# Side-chain changes in a minibinder against a TfoX domain-containing protein

The target, from a TfoX domain-containing protein of Pseudomonadota: MATDTSEIAHLLELFELPVPLSARRMFGGWGVYAGGLMFAAVIDGELLLKTDEQTRERFGAAGCGPFMYRMRGREQPMSYWSVPAEALDSAEAMRPWLRLALEAAERKRAAGPRRRRSR

The starting minibinder, 92 residues long: MSLEDQATVLHIEALRLLRELKEAEGGMNSKVEQARLAFAMIMRYIYEAIDEAKEGGDPEEIRRKAERVRRRFERLKREVEREIERARRRNQ

In silico complex, binder last:
């Protein structure tokens, strides 16, 4: 089930971040970006935030878990995790989680290979 | 072909497409991550149909679900192939 444009716009209003946000529909879902850095996704109506080794304990302690899919009968986790239900109540409740997601996304970008610029 | 065989074929194809996209994009990036999530959703849907078949679900409804999964996969595949082509052109 695809989230429509007005629904994604309302979600981004909840974020109330001091940086420009955009959402891009691609591959049947939405990627959510801050300055070209993807830190969240909306898939099948569910908001998922990027995590890494440094942040997952915090999400787990709040009762959140990874997006799961099955492969040959085995559950496979993704690095994108759910948010606590109370985070959806307000921008203030959501903001700590968004900060963790942005930090995880930035660490991933900093660790990844860089494309060489042609001169 | 059984639903489980179909799931295996889809998975193998998804892995190939993701590998090609990652290579064309120069490594893992946001586009590759979004594609991974999309293929993961496809795998969830086909396994839902497999579970329904094991639970004695209506064969006609299960067939229709499997067909929807295949159509969604083909659309996703075409979109990923276009992104691979775009990325390769940028690198020339």
């Amino acid at each position: 089930m695809a989230t429509d444009t007005s629904e994604i716009a309302h979600l981004l209003e909840l974020f109330e971040l001091p940086v420009p946000l955009s959402a891009r529909r691609m591959f049947g879902g939405w990627g959510v970006y801050a300055g070209g850095l993807m830190f969240a996704a909306v898939i099948d109506g569910e908001l998922l935030l990027k995590t890494d080794e440094q942040t997952r304990e915090r999400f787990g302690a709040a009762g959140c878990g990874p997006f799961m899919y099955r492969m040959r009968g085995r559950e496979q986790p993704m690095s994108y995790w759910s948010v606590p239900a109370e985070a959806l109540d307000s921008a203030e409740a959501m903001r700590p989680w968004l900060r963790l997601a942005l930090e995880a996304a930035e660490r991933k970008r900093a660790a990844g290979p860089r494309r060489r610029r042609s001169r | 072909m059984s639903l489980e065989d179909q799931a295996t074929v889809l998975h193998i194809e998804a892995l190939r497409l993701l590998r090609e996209l990652k290579e064309a994009e120069g490594g893992m990036n946001s586009k590759v991550e979004q594609a991974r999530l999309a293929f993961a959703m496809i795998m969830r849907y086909i396994y839902e149909a497999i579970d329904e078949a094991k639970e004695g679900g209506d064969p006609e409804e299960i067939r229709r679900k499997a067909e929807r999964v295949r159509r969604r996969f083909e659309r996703l595949k075409r979109e990923v192939e276009r992104e691979i082509e775009r990325a390769r052109r940028r690198n020339q």

The site spanned strands and loops of the target. Ile43, Met78 and Tyr80 offered a largely hydrophobic surface, with Phe27 on one loop and a stretch from Phe67 to Arg72 also within reach. The binder's second helix made most of the contacts, while its first touched target Met71 and its third met Phe27.

All structures and binding effects here were computed and would need experimental confirmation. Each mutant was built on the template, meaning the best design up to that point.

1. Predicted binding was reduced after Ala24Trp and Glu79Thr. Binder position 24 had no stable contact either way. Glu79 had hydrogen-bonded to the backbone of target Phe27, whereas the shorter threonine only rested against that residue. Losing the bond may have mattered, though other contacts also rearranged.

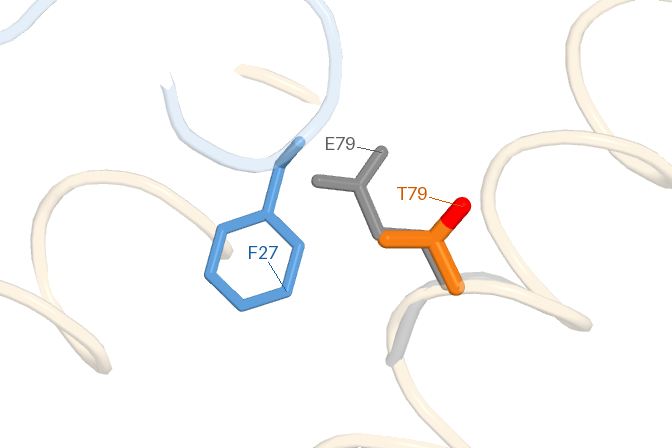
Glu79Thr beside target Phe27, with the old binder laid onto the new pose, the old side chain gray, the new one orange and the target blue. Here and below, any dashes link polar atoms that lie close in one sampled model; the discussion ignores those that don't recur across predictions.

2. Ala40Phe with Glu79Phe appeared highly detrimental to modelled binding, and the binder could not be placed reliably. Ala40 had sat against target Tyr69, where a ring may not have fitted, and phenylalanine at 79 could not supply glutamate's hydrogen bond to target Phe27.

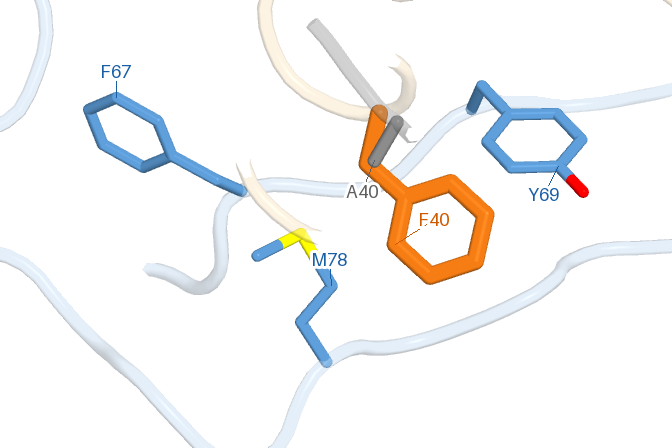
Ala40Phe with target Phe67, Tyr69 and Met78.

3. The binder with Glu25Pro and Arg36Leu was a far weaker predicted hit than the template, with no dependable bound arrangement. Arg36 had lain against target Met78. Glu25 had made no lasting contact, but proline lacks a backbone amide hydrogen and may have disturbed the first helix.

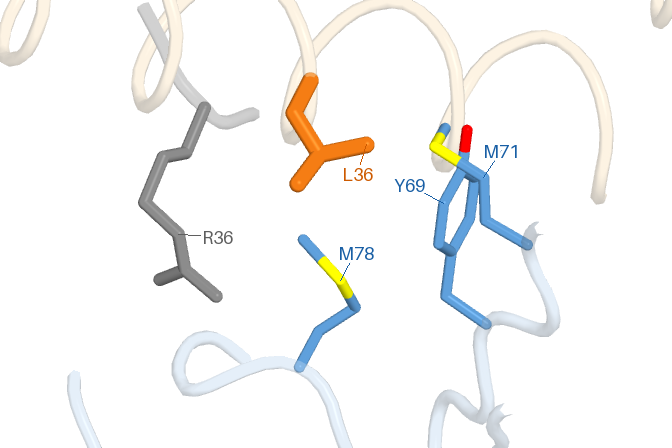
Arg36Leu with target Tyr69, Met71 and Met78.

4. Carrying Glu4Leu and Arg36Met, the binder formed a much stronger predicted interaction than the template. Methionine kept arginine's contact with target Met78, plausibly suiting that nonpolar neighbour by being flexible and uncharged. Leu4 had no regular partner, while binder His11 gained packing and a hydrogen bond with target Tyr69. Neither change was tested alone, and both entered the template.

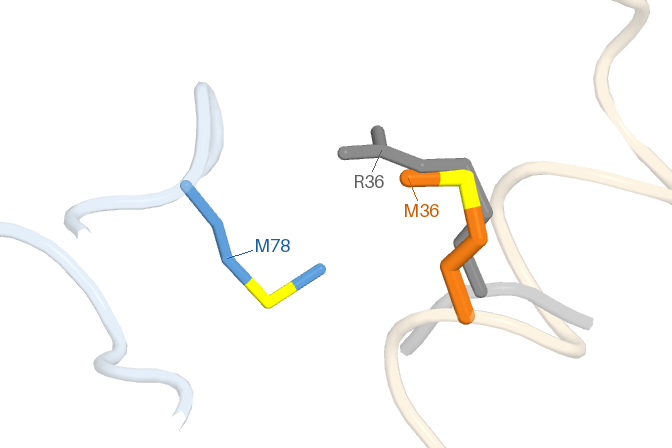
Arg36Met with target Met78.

5. For Leu37Phe with Met41Lys, the computed verdict was far worse, and the binder's placement became uncertain. Leu37 had nestled among target Ile43, Phe67, Met78 and Tyr80, and Met41 against Ile43, Asp44 and Phe67. This mostly hydrophobic patch may have tolerated the extra bulk or the new charge poorly.

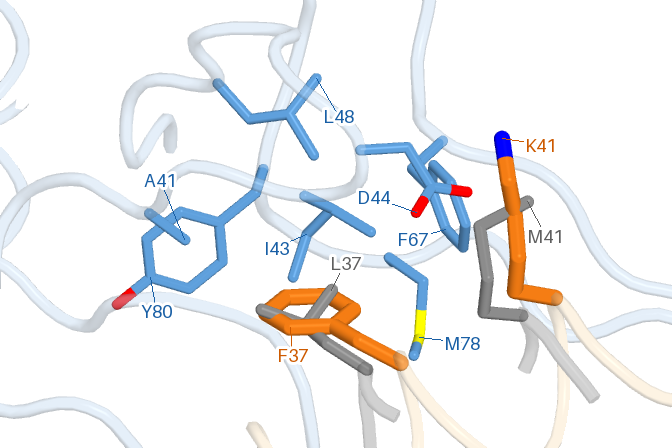
Leu37Phe and Met41Lys with target residues including Ile43, Asp44, Phe67, Met78 and Tyr80.

6. Predicted binding fell sharply after His11Trp and Arg44Phe, and no trustworthy complex emerged. His11 had hydrogen-bonded to target Tyr69 and touched Met71, while Arg44 had leaned on target Phe67. Tryptophan may have been too large, or the rigid phenylalanine a poor substitute for a flexible, charged side chain.

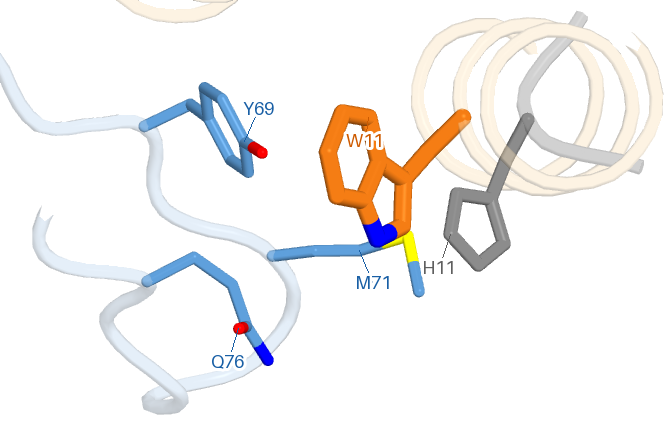
His11Trp with target Tyr69, Met71 and Gln76.

7. Leu37Gly with Tyr47Phe appeared very damaging to computed binding. Gly37 only grazed the hydrophobic patch that leucine had filled, the binder shifted, and position 47 lost its hold on target Arg70, Met71 and Arg72. Glycine leaves a cavity and loosens helices, which made it the likelier cause. New hydrogen bonds to target Ser79 and Tyr80 did not compensate.

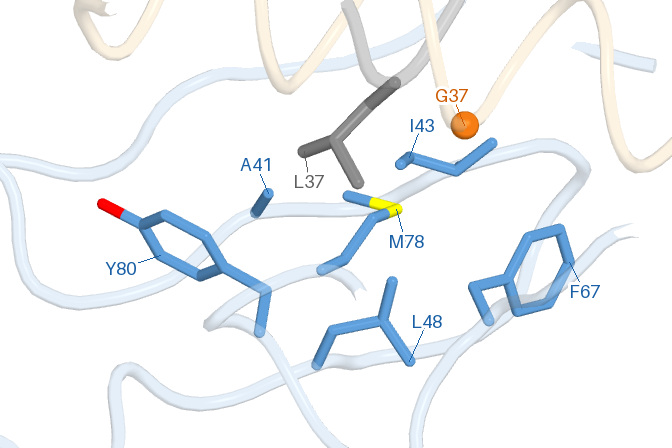
Leu37Gly with target residues including Ile43, Phe67, Met78 and Tyr80.

8. With Ala38Leu and Glu83Lys, the binder was a much weaker modelled hit than the template and found no convincing position. Both original residues had touched target Phe27, and Glu83 also met Met26. Leucine may have crowded the ring, while the charge reversal may have unsettled the binder's arginine-rich third helix.

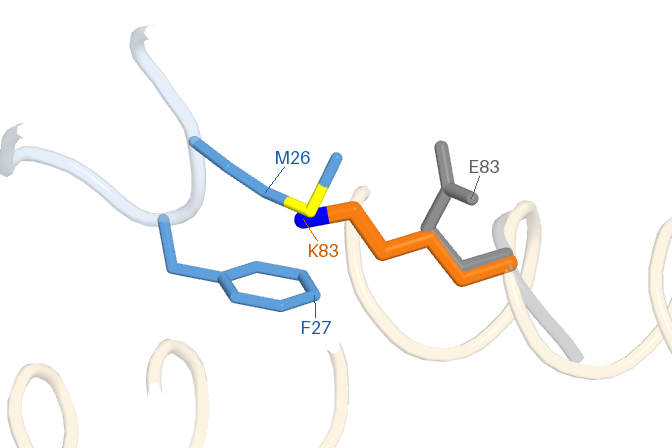
Glu83Lys with target Met26 and Phe27, the mutant laid onto the earlier design's pose.

9. Carrying Leu37Pro and Glu79Lys, the binder was expected to interact far more weakly than the template, and its binding mode was unresolved. Proline probably distorted the second helix where it met the hydrophobic patch. Lysine reversed the charge of the side chain that had bonded to the backbone of target Phe27.

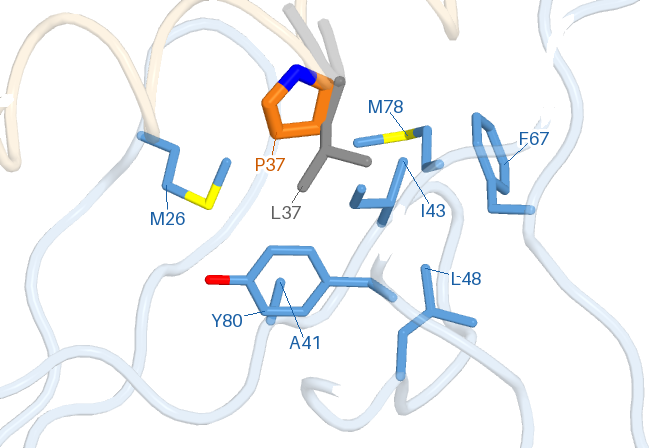
Leu37Pro with target residues including Ile43, Phe67, Met78 and Tyr80.

10. Met43Gln with Tyr47Pro was called worse in the prediction. Gln43 still lay against target Tyr69, but Pro47 gave up tyrosine's contacts with target Arg70 through Arg72. Binder Asp51 also lost its salt bridge to Arg70, and binder His11 its bond to Tyr69, consistent with a disturbance spreading beyond the missing ring.

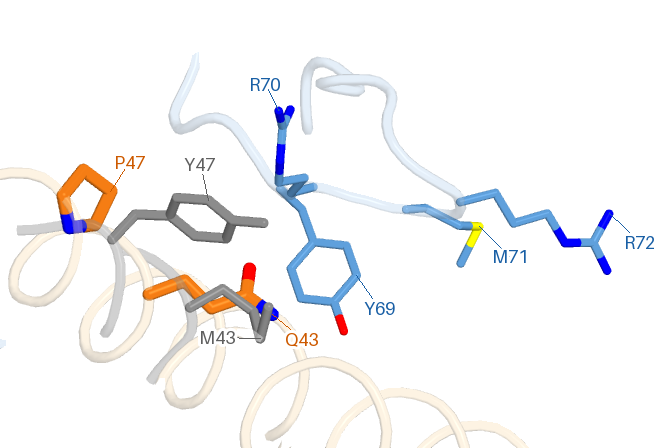
Tyr47Pro and Met43Gln with target Tyr69, Arg70, Met71 and Arg72.

11. Predicted binding improved after His11Asn and Tyr45His. Each smaller side chain preserved a hydrogen bond, Asn11 to target Tyr69 and His45 to target Asp44. Target Arg72 now rested against binder Leu4 instead of Tyr47. Compact polar groups seemed to suit both positions, although such similar contacts did not clearly explain the gain. Both changes were carried forward.

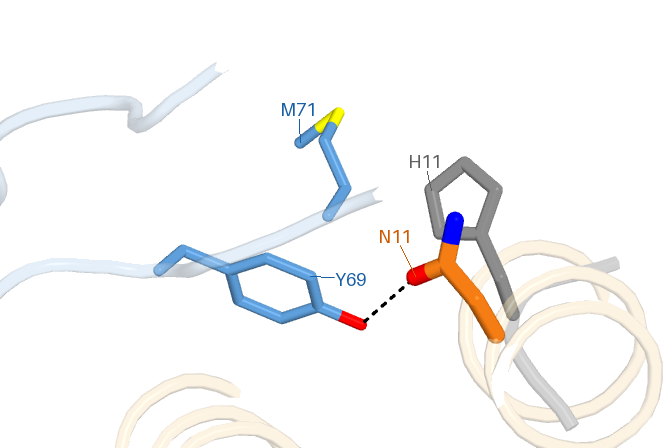
His11Asn with target Tyr69 and Met71.

12. Ala38Gln with Asp51Gly appeared strongly detrimental to predicted binding. Gln38 added a hydrogen bond to the backbone of target Phe27 and a contact with Ile43. However, Gly51 surrendered the salt bridge to target Arg70, and the first helix lost links to target Tyr69 and Arg72. Extra contacts in one place could thus accompany a poorer interface overall.

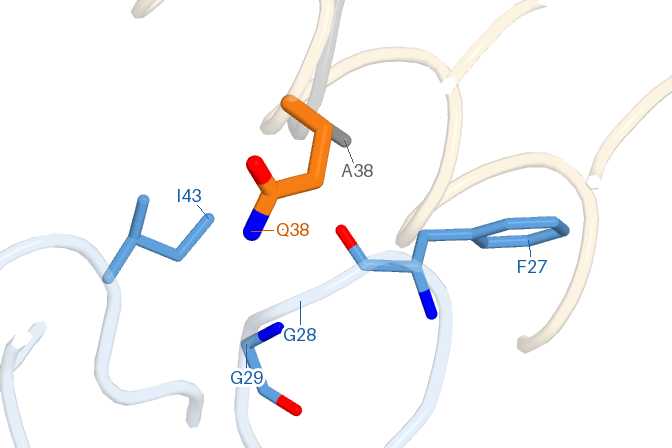
Ala38Gln with target Phe27, Gly28, Gly29 and Ile43.

13. The binder with Gln34Leu and Tyr47Phe was a stronger predicted hit than the template. Gln34 had touched target Phe27 and Met38 and hydrogen-bonded to Tyr33; leucine instead settled against Met26, Phe27 and Trp30, a plausible hydrophobic match. Phe47 lost tyrosine's bond to the backbone of target Arg72 but lay along Arg70, Met71 and Arg72. The hydroxyl therefore seemed dispensable, pointing again to Gly37 as the trouble in mutant 7. Both changes joined the template.

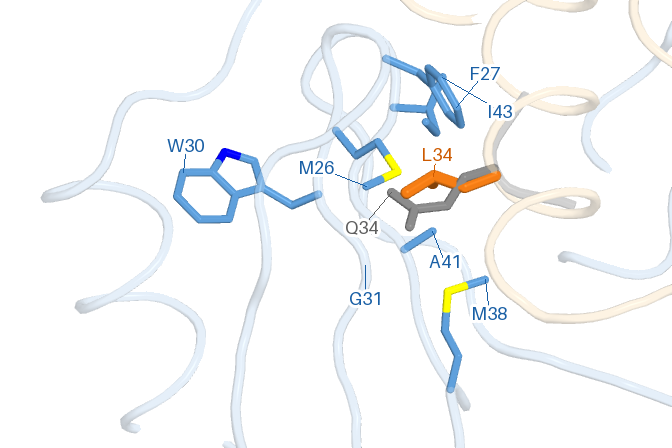
Gln34Leu with target residues including Met26, Phe27, Trp30 and Met38.

14. Carrying Thr8Glu and Ala35Met, the binder formed a weaker modelled interaction than the template. Glu8 made fuller contact with target Arg72, but Met35 left target Phe27 and only brushed Arg24. Binder Leu34 also moved off Phe27 and Trp30, suggesting that methionine was too long for alanine's place.

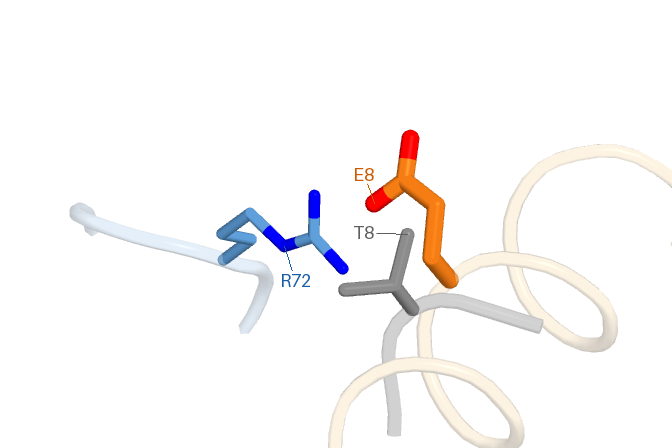
Thr8Glu with target Arg72.

15. For Phe47Leu with Glu79Tyr, the computed call was far worse. Leucine reached target Arg70 but no longer Met71 or Arg72, and tyrosine touched target Phe27 without bonding to its backbone. Binder Asp5 also lost a salt bridge to target Arg72. Either change, or both, could have been responsible.

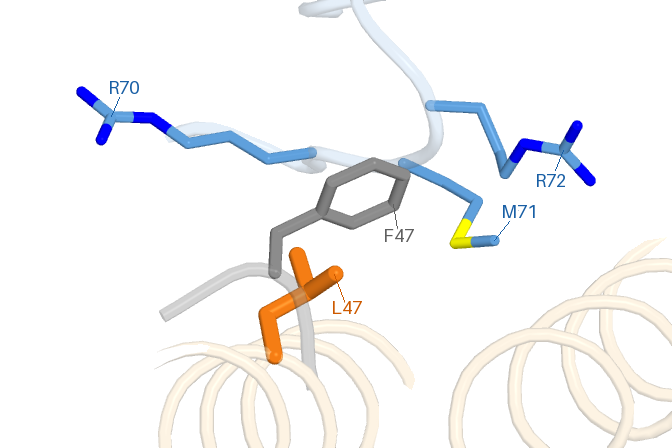
Phe47Leu with target Arg70, Met71 and Arg72.

16. Predicted binding declined after Glu33Asp and Met43Gln. Aspartate kept the hydrogen bond to target Tyr80 but lost the salt bridge to Lys50, probably because it was one carbon shorter. Gln43 stayed on target Tyr69 and added a bond to the backbone of Arg70, yet binder Leu4 and Asp5 both let go of target Arg72.

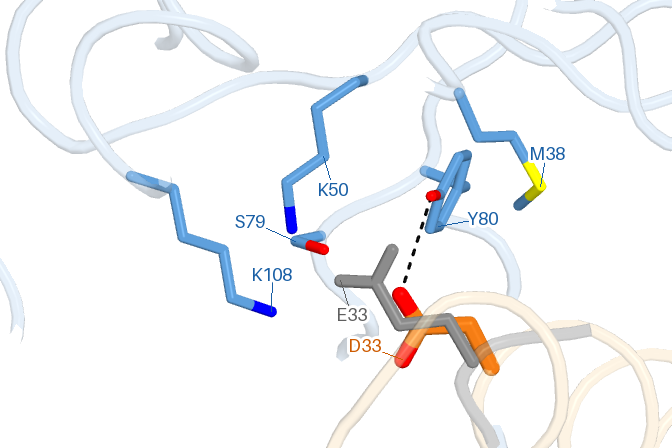
Glu33Asp with target residues including Lys50, Ser79 and Tyr80.

17. Met41Leu with Met43Lys appeared detrimental to modelled binding. Leu41 kept target Ile43 and Asp44 and added Phe67, whereas Lys43 only skimmed target Tyr69, where methionine had rested. The first helix also lost bonds to target Tyr69 and Arg72. A positive charge near target Arg70 may have been unfavorable.

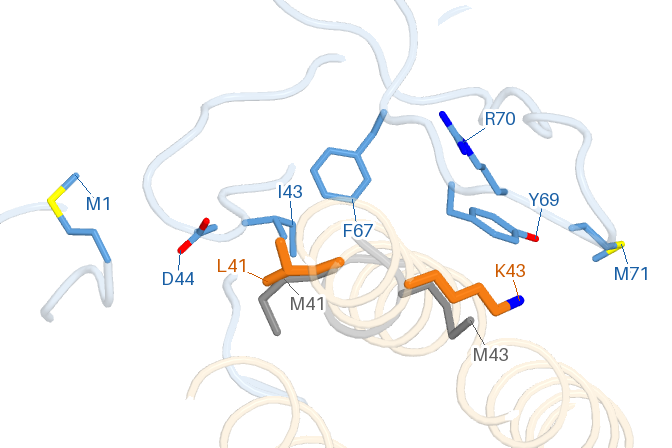
Met41Leu and Met43Lys with target residues including Ile43, Asp44, Phe67, Tyr69 and Arg70.

The best design overall was mutant 13, which combined Glu4Leu, His11Asn, Gln34Leu, Arg36Met, Tyr45His and Tyr47Phe. It was predicted to bind far better than the starting design, with a confidently modelled interface.

Its sequence: MSLLDQATVLNIEALRLLRELKEAEGGMNSKVELAMLAFAMIMRHIFEAIDEAKEGGDPEEIRRKAERVRRRFERLKREVEREIERARRRNQ

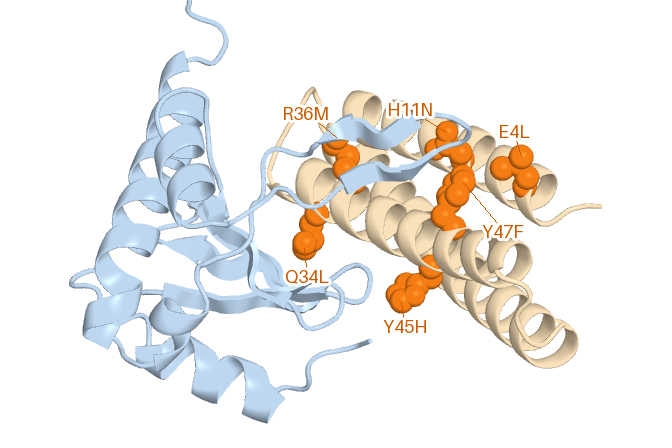
The final complex, with the target pale blue, the binder pale orange and side chains that differ from the start as orange spheres.

Against this target, the predictions favored a hydrophobic face on the binder's second helix. Leu37 filled the patch formed by target Ile43, Phe67, Met78 and Tyr80, supported by binder methionines at 36, 41 and 43. Target Phe27 was surrounded by binder Leu34, small alanines at 35 and 38, and the third helix, where Glu79 bonded to its backbone. An aromatic ring at binder position 47 covered target Arg70 through Arg72, and binder Leu4 also met Arg72.

Around that core, the predictions favored polar side chains of suitable reach. Binder Glu33, Asp51 and Asp5 paired with target Lys50, Arg70 and Arg72, respectively, and binder Arg44 with target Asp44 and Glu46. The compact Asn11 and His45 hydrogen-bonded to target Tyr69 and Asp44.

Because changes came in pairs, the lessons for single positions remained inferences. On that footing, the predictions argued against proline or glycine in the binder's helices, extra bulk at 11, 35, 37, 38 or 40, lysine at 41 or 43, glutamine at 43, removing the ring at 47, and replacing the acidic side chains at 33, 51 or 79.